# Mutations in a minibinder designed against endoribonuclease L-PSP

The starting design is a helical, 74-residue minibinder modelled against endoribonuclease L-PSP from Rhodobacterales. All structures and binding effects described here are computed predictions, not measurements.

Target sequence: MPEFHFIDAAPTPVGPFCHATETDGWVFLTGQMPTDPGDADAPLPEGIEAQARRVMDNLVLVLEGAELGLGDVVQCRCYLTEFERDFDAFNQVYMSYFPEGARPARTTIGVTALAVGALVEVDMVARRP

Starting binder sequence: SQRRAFYRRQRRIGKEAGLMLREVLSRIDDLAVRAEVLRRLTAARRRAREAGLSSEEIARAALRFLDEVREALR

Modelled complex:
């Protein structure tokens, strides 16, 4: 039976979903927006670098609340609304979260729009050791 | 105070670690320093796991590391 994780430290979900679902040691993290984990009404940070940092931090908060770490992540999916403009800057922030040689599988694509006017969203799959 | 029938509740230790990590990250603007904290957190968890510690002991090691970082930021 799947388990549904709600993580107090992570941002309040912006829709009718949990922070992650878990089944048989596989943990599927809900995509995170660059929302403020302590203030649902705060405006988004300006620019792709600040937004990417917030998104990755929000995912790290979900992982830590579920007693997991970035080292348990096996897949990331990344969504950008301004792909050509923002890809390189997004990558620089993203790479700071994963050491070379230990980066999970990844897909990165351009999309028309994201919730709350975000420039970036990321989701993850983790494996509980 | 009602029990959530269909949702996994966080263990207290995991909840504390998540909130402490949020506080620590909110106080650090430098991307390289943030990356270092996260790398050391991962290493602390790995060392505890390799030492054969229980899941609860591994979570405490992570929390202890974060508390040390928080103290250093004061």
């Amino acid at each position: 039976m799947p388990e549904f994780h709600f993580i107090d430290a992570a941002p309040t979900p912006v829709g009718p979903f949990c922070h992650a679902t878990e089944t048989d040691g596989w943990v599927f993290l809900t995509g995170q927006m660059p929302t403020d984990p302590g203030d649902a009404d705060a405006p988004l940070p300006e620019g792709i670098e600040a937004q990417a940092r917030r998104v990755m931090d929000n995912l790290v908060l979900v992982l830590e609340g579920a007693e997991l770490g970035l080292g348990d992540v096996v897949q990331c999916r990344c969504y950008l609304t301004e792909f050509e403009r923002d890809f390189d800057a997004f990558n620089q922030v993203y790479m700071s979260y994963f050491p070379e040689g230990a980066r999970p599988a990844r897909t990165t694509i351009g999309v028309t729009a994201l919730a709350v006017g975000a420039l970036v969203e990321v989701d993850m799959v983790a494996r509980r050791p | 105070s009602q029990r959530r029938a269909f949702y996994r509740r966080q263990r207290r230790i995991g909840k504390e670690a998540g909130l402490m990590l949020r506080e620590v990250l909110s106080r650090i603007d430098d991307l390289a320093v943030r990356a270092e904290v996260l790398r050391r957190l991962t290493a602390a968890r790995r060392r505890a796991r390799e030492a054969g510690l229980s899941s609860e002991e591994i979570a405490r090691a992570a929390l202890r590391f974060l508390d040390e970082v928080r103290e250093a930021l004061r």

The binder rests mainly on its second and third helices. In helix 2, L21 lies against target V60, L61 and E64, while R22 hydrogen-bonds to the backbone of target A9 and P37. In helix 3, L38 meets target L70 and Y97, and R34 and R45 form salt bridges with target D57 and E64, respectively. Each design is compared with its parent sequence, the best one found up to that point.

## Design 1: I13K+L25H

I13K+L25H is predicted to be very harmful. In the parent's helix 2, I13 grazes target E67 and L25 rests against target D57. Both nonpolar side chains become polar, but the mutant cannot be placed reliably, so neither change can be singled out. The starting design remains the parent.

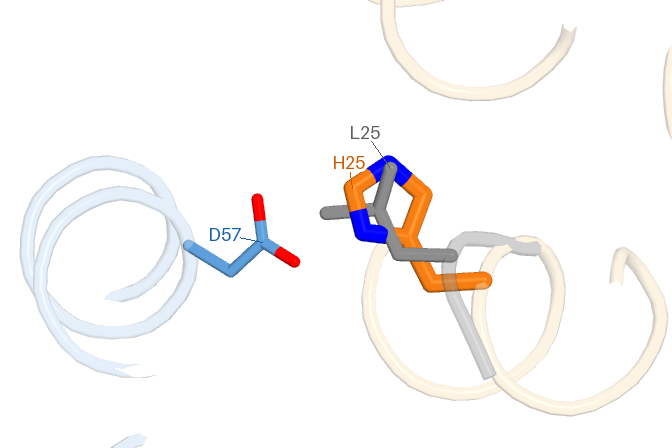
Binder L25H beside target D57, with the old side chain in gray, the new one in orange and the target residue in blue. Dashes in these pictures mark polar contacts in a single prediction; only those that persist from model to model count as bonds in the text.

## Design 2: R34F

The calculation strongly disfavors R34F, and it is dropped. Binder R34, in helix 3, lies along target R53 despite their like charges and pairs with target D57. Phenylalanine cannot form that salt bridge, a plausible reason for the result, although the mutant has no dependable bound model to inspect.

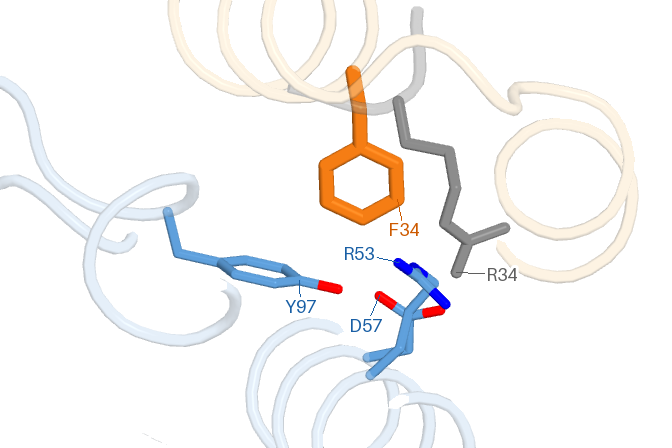
Binder R34F with target R53, D57 and Y97.

## Design 3: R8Q+L41Y

R8Q+L41Y is predicted to weaken binding greatly and is not kept. Binder loop residue R8 only brushes target F4 and F6, while L41 in helix 3 sits against target E64. The pair removes a positive charge and adds a bulky ring, but the mutant's placement is too uncertain to show which matters.

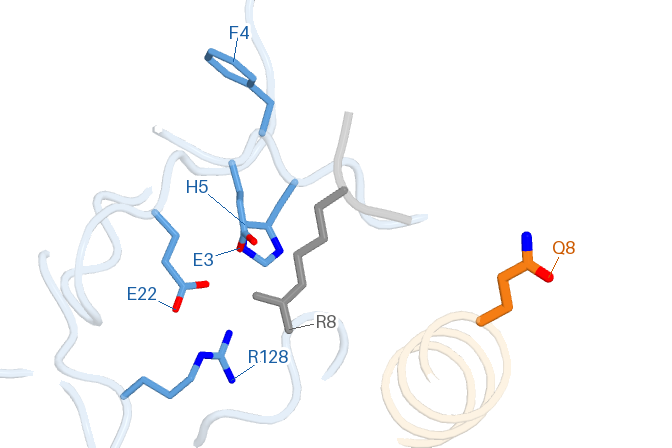
Binder R8Q, with the variant laid onto the parent's pose, near target E3, F4, H5, E22 and R128.

## Design 4: I13F+R45A

I13F+R45A is predicted to be harmful. From helix 3, R45 pairs with target E64, hydrogen-bonds to the E67 backbone and lies across E67 and L68. Neither alanine there nor phenylalanine at binder position 13 keeps a consistent contact. Binder L38 gains target V60 and binder R49 takes up a bond to the target E67 backbone, apparently too little to replace the arginine. The parent is unchanged.

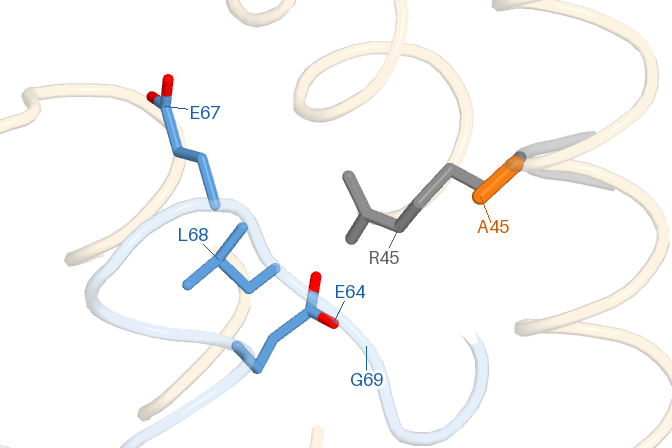
Binder R45A with target E64, E67, L68 and G69.

## Design 5: A35G

A35G is predicted to strengthen binding. Alanine in helix 3 sits against target S96, which glycine only skims, and binder L31 and L38 gain contacts with target V93 and V60, respectively. Glycine usually costs helix stability, but removing the methyl group may let the nearby leucines settle closer. This design becomes the parent sequence.

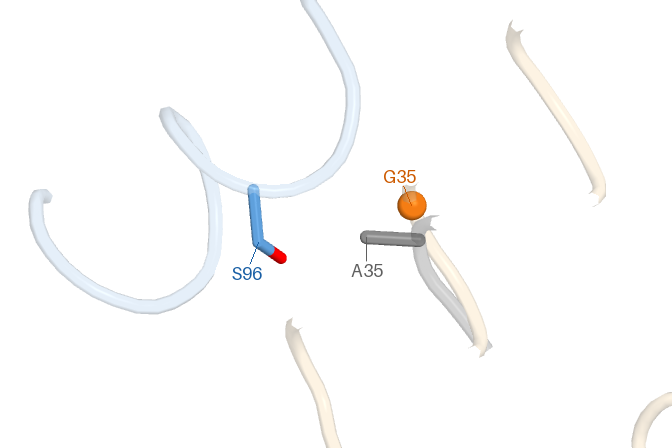
Binder A35G beside target S96.

## Design 6: R22M+R39I

R22M+R39I is strongly disfavored by the calculation and is discarded. Methionine in helix 2 retains contact with target L61 but loses the arginine's hydrogen bonds to the A9 and P37 backbone. In helix 3, I39 reaches target P99, whereas R39 has no regular partner. The binder loop also changes partners, with R11 trading target E67 for D8. The lost hydrogen bonds are a likely cost, though this pair does not isolate them.

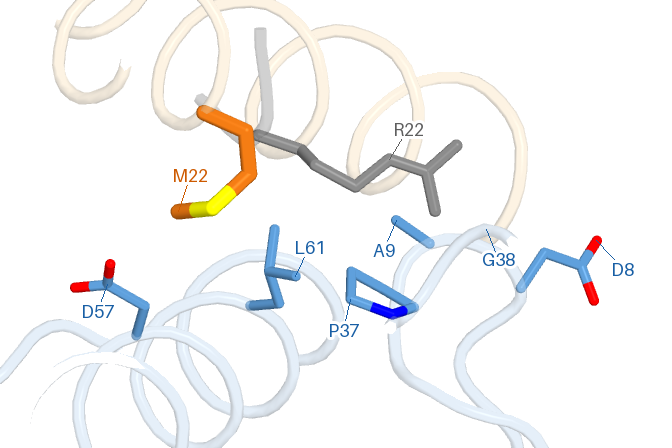
Binder R22M with target D8, A9, P37, G38, D57 and L61.

## Design 7: F6R+L21D

F6R+L21D is predicted to weaken binding severely, so the parent stays. F6 in helix 1 makes only glancing contact with target P2, E3 and F4, whereas binder L21 covers target V60, L61 and E64. Aspartate there would put a negative charge beside two hydrophobic residues and an acid. This is a probable mismatch, but no reliable pose emerges, and F6R may contribute.

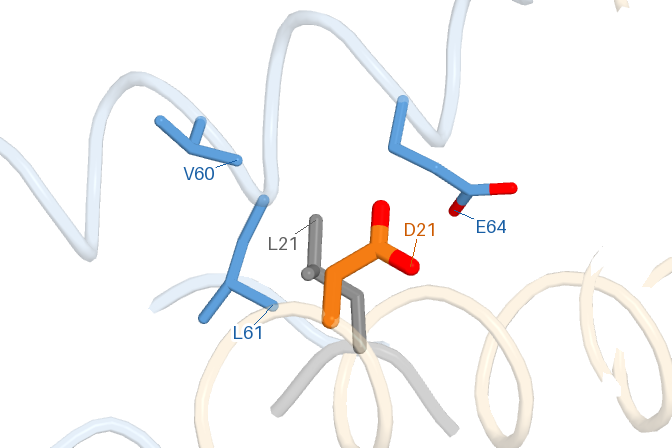
Binder L21D with target V60, L61 and E64.

## Design 8: R22A+R39M

The calculation disfavors R22A+R39M, which is not carried forward. Binder A22 still touches target L61, but its side chain cannot hydrogen-bond to A9 or P37, and binder M39 finds no lasting partner. Binder Q10 also loses its bonds to the backbone of target D8 and G65. New bonds from the backbone of binder I13 and G14 to target E67 seem not to compensate.

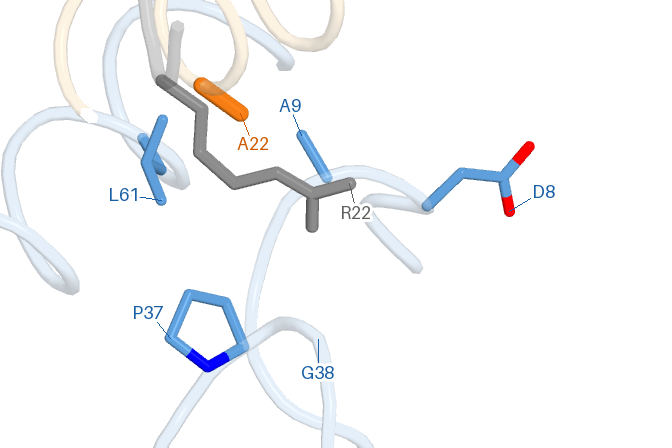
Binder R22A with target D8, A9, P37, G38 and L61.

## Design 9: Q10A+A17L

Q10A+A17L is predicted to be very harmful and is set aside. Binder loop residue Q10 touches target I7 and G65 and hydrogen-bonds to the D8 and G65 backbone, all of which alanine gives up. In helix 2, L17 meets target E64 just as A17 does. Binder Y7, R22 and D29 also lose contacts, suggesting a wider disturbance that either mutation could cause.

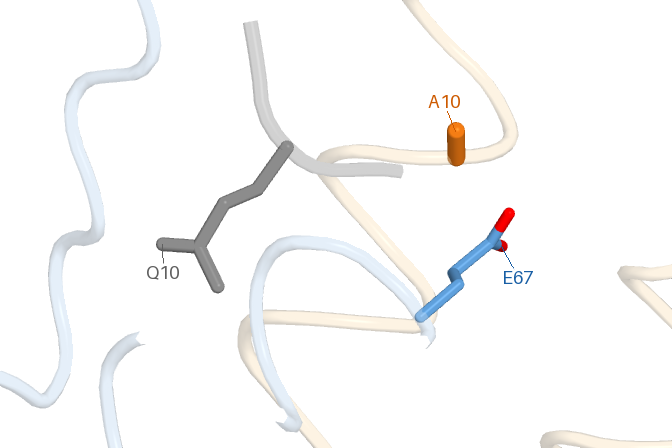
Binder Q10A near target E67, with the old binder laid onto the new pose.

## Design 10: R22A+R49E

With R22A+R49E, binding is predicted to weaken sharply, and the parent is retained. Binder A22 again keeps only target L61. In helix 3, E49 preserves the contact with target P129 but replaces a salt bridge to target D72 with a meeting of like charges. Repulsion may explain why this pair fares worse than R22A+R39M, although the two also differ at binder position 39.

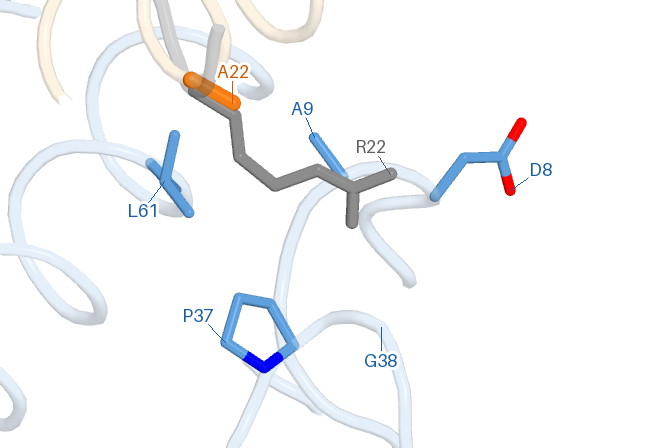
Binder R22A among target D8, A9, P37, G38 and L61.

## Design 11: Q2Y+Y7F

Q2Y+Y7F is disfavored by the calculation and is not adopted. Position 2 in helix 1 has no persistent target contact with either side chain. Binder loop residue Y7 lies against target F4 and F6, while phenylalanine keeps only F6. Binder Q10, A17 and L21 lose contacts too. The tyrosine hydroxyl may help position the loop, but the contacts do not establish this.

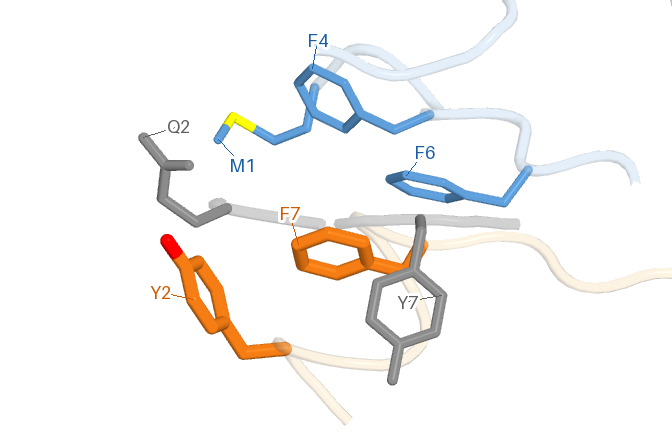
Binder Y7F and Q2Y with target M1, F4 and F6.

## Design 12: L25S+R45P

L25S+R45P is predicted to be highly harmful and is dropped. Serine shortens the binder side chain that meets target D57, and proline removes the arginine that engages target E64, E67 and L68. Proline also lacks a backbone amide hydrogen and may distort helix 3. Without a trustworthy model of the mutant complex, these remain inferences.

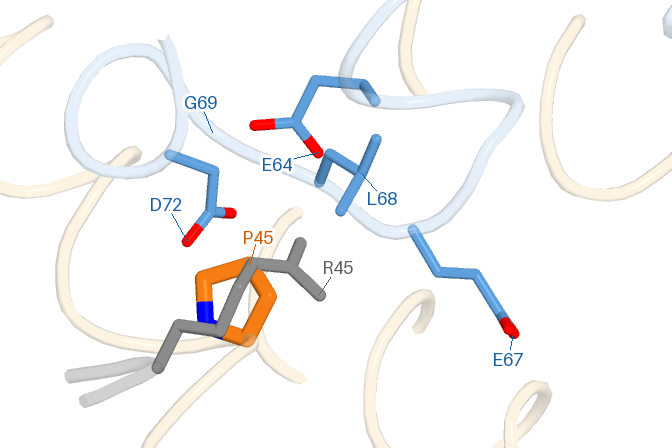
Binder R45P with target E64, E67, L68, G69 and D72.

## Design 13: R45K+A59E

The calculation strongly disfavors R45K+A59E, leaving the parent in place. Lysine keeps the salt bridge to target E64 but loses the E67 backbone bond and the contacts with E67 and L68. In helix 4, glutamate loses the faint contact of A59 with target E67, and the binder loop rearranges its contacts. Charge alone may be insufficient at binder position 45, though adding an acid near target E67 could also be costly.

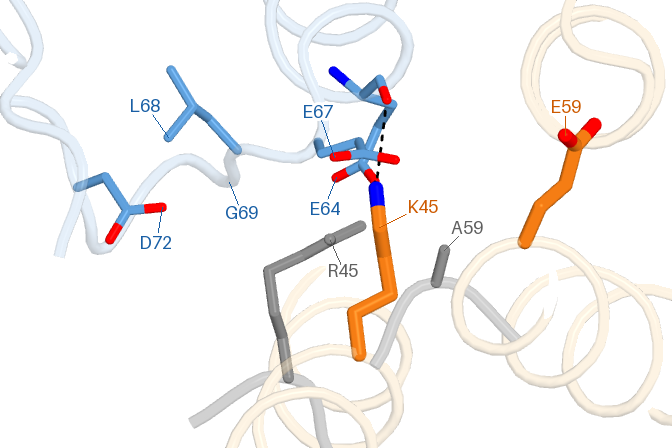
Binder R45K and A59E with target E64, E67, L68, G69 and D72.

## Design 14: R22M

R22M alone is predicted to weaken binding greatly and is rejected. Methionine lies against target D57, V60 and L61 but abandons A9 and P37, and the salt bridge from binder K15 to target D8 disappears. This single mutation suggests that nonpolar contact cannot replace arginine's hydrogen bonds to the target backbone, in line with the other designs lacking binder R22.

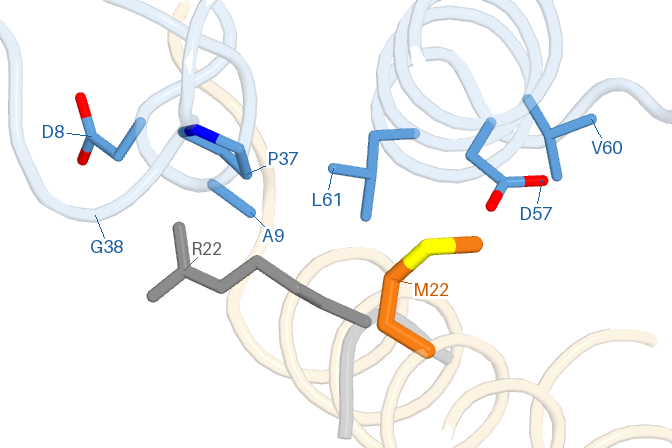
Binder R22M with target D8, A9, P37, G38, D57, V60 and L61.

## Design 15: L19F+T42D

L19F+T42D is predicted to be helpful. In helix 2, the larger phenylalanine extends the leucine's contact with target A9 to D8. In helix 3, T42 merely grazes target L70 and G71, whereas aspartate hydrogen-bonds to the G71 backbone, despite the like charge of nearby target D72. Binder R45 shifts its backbone bond from target E67 to L68, and binder R49 takes over at E67. Either mutation could supply the benefit, and both join A35G in the parent sequence.

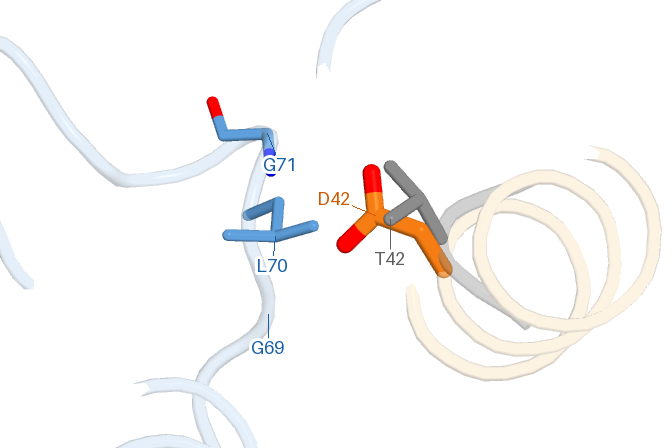
Binder T42D with target G69, L70 and G71.

## Design 16: A62V+D67L

A62V+D67L is favored by the calculation, and both helix 4 mutations are kept. Binder position 62 only brushes target E64 before and after, and binder position 67 has no consistent target partner. Elsewhere, binder L31 gains contact with target S96 and binder R8 loses its close packing with target E3. The contacts do not explain the gain, which might arise within the binder's own fold.

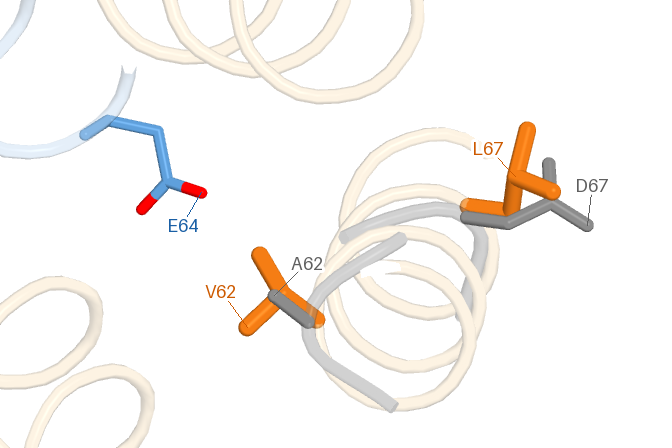
Binder A62V and D67L with target E64.

## The final design

The best design overall carries L19F+A35G+T42D+A62V+D67L. The calculation strongly favors it over the starting design, and its interface is modelled with confidence.

Final binder sequence: SQRRAFYRRQRRIGKEAGFMLREVLSRIDDLAVRGEVLRRLDAARRRAREAGLSSEEIARAVLRFLLEVREALR

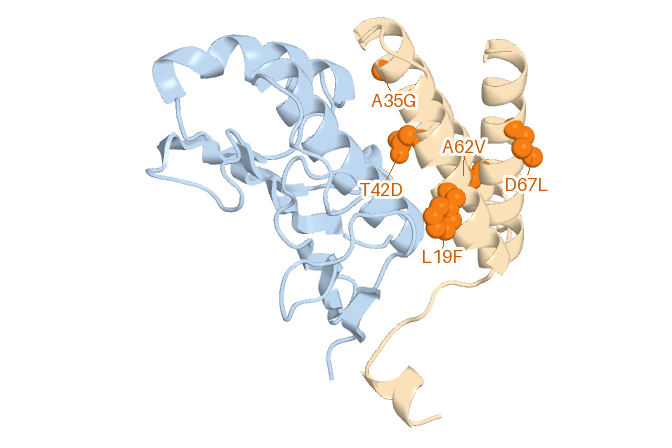
The whole final complex, with the target in pale blue, the binder in pale orange and side chains that differ from the start as orange spheres.

## What this target wants from a binder

The predictions favor arginines that reach the target's acids and exposed backbone. Single mutations support binder R22, which bonds to target A9 and P37, and binder R34, which pairs with target D57. Paired mutations point less directly to binder R45 at target E64 and binder R49 at target D72.

Around these, the favored binder keeps leucines at positions 21, 25, 31 and 38, and a loop in which Y7 meets target F4 and F6 and Q10 bonds to the target backbone. Glycine is preferred over alanine at binder position 35, opposite target S96. An aromatic F19 with a hydrogen-bond-accepting D42 is favored as a pair, as are nonpolar V62 and L67.

The predictions argue against replacing R22 or R34 with nonpolar residues. With less certainty, because the mutations come in pairs, they also discourage polar residues at binder positions 21 and 25, truncating Q10, reversing the charge of R49, and substituting R45, even with lysine.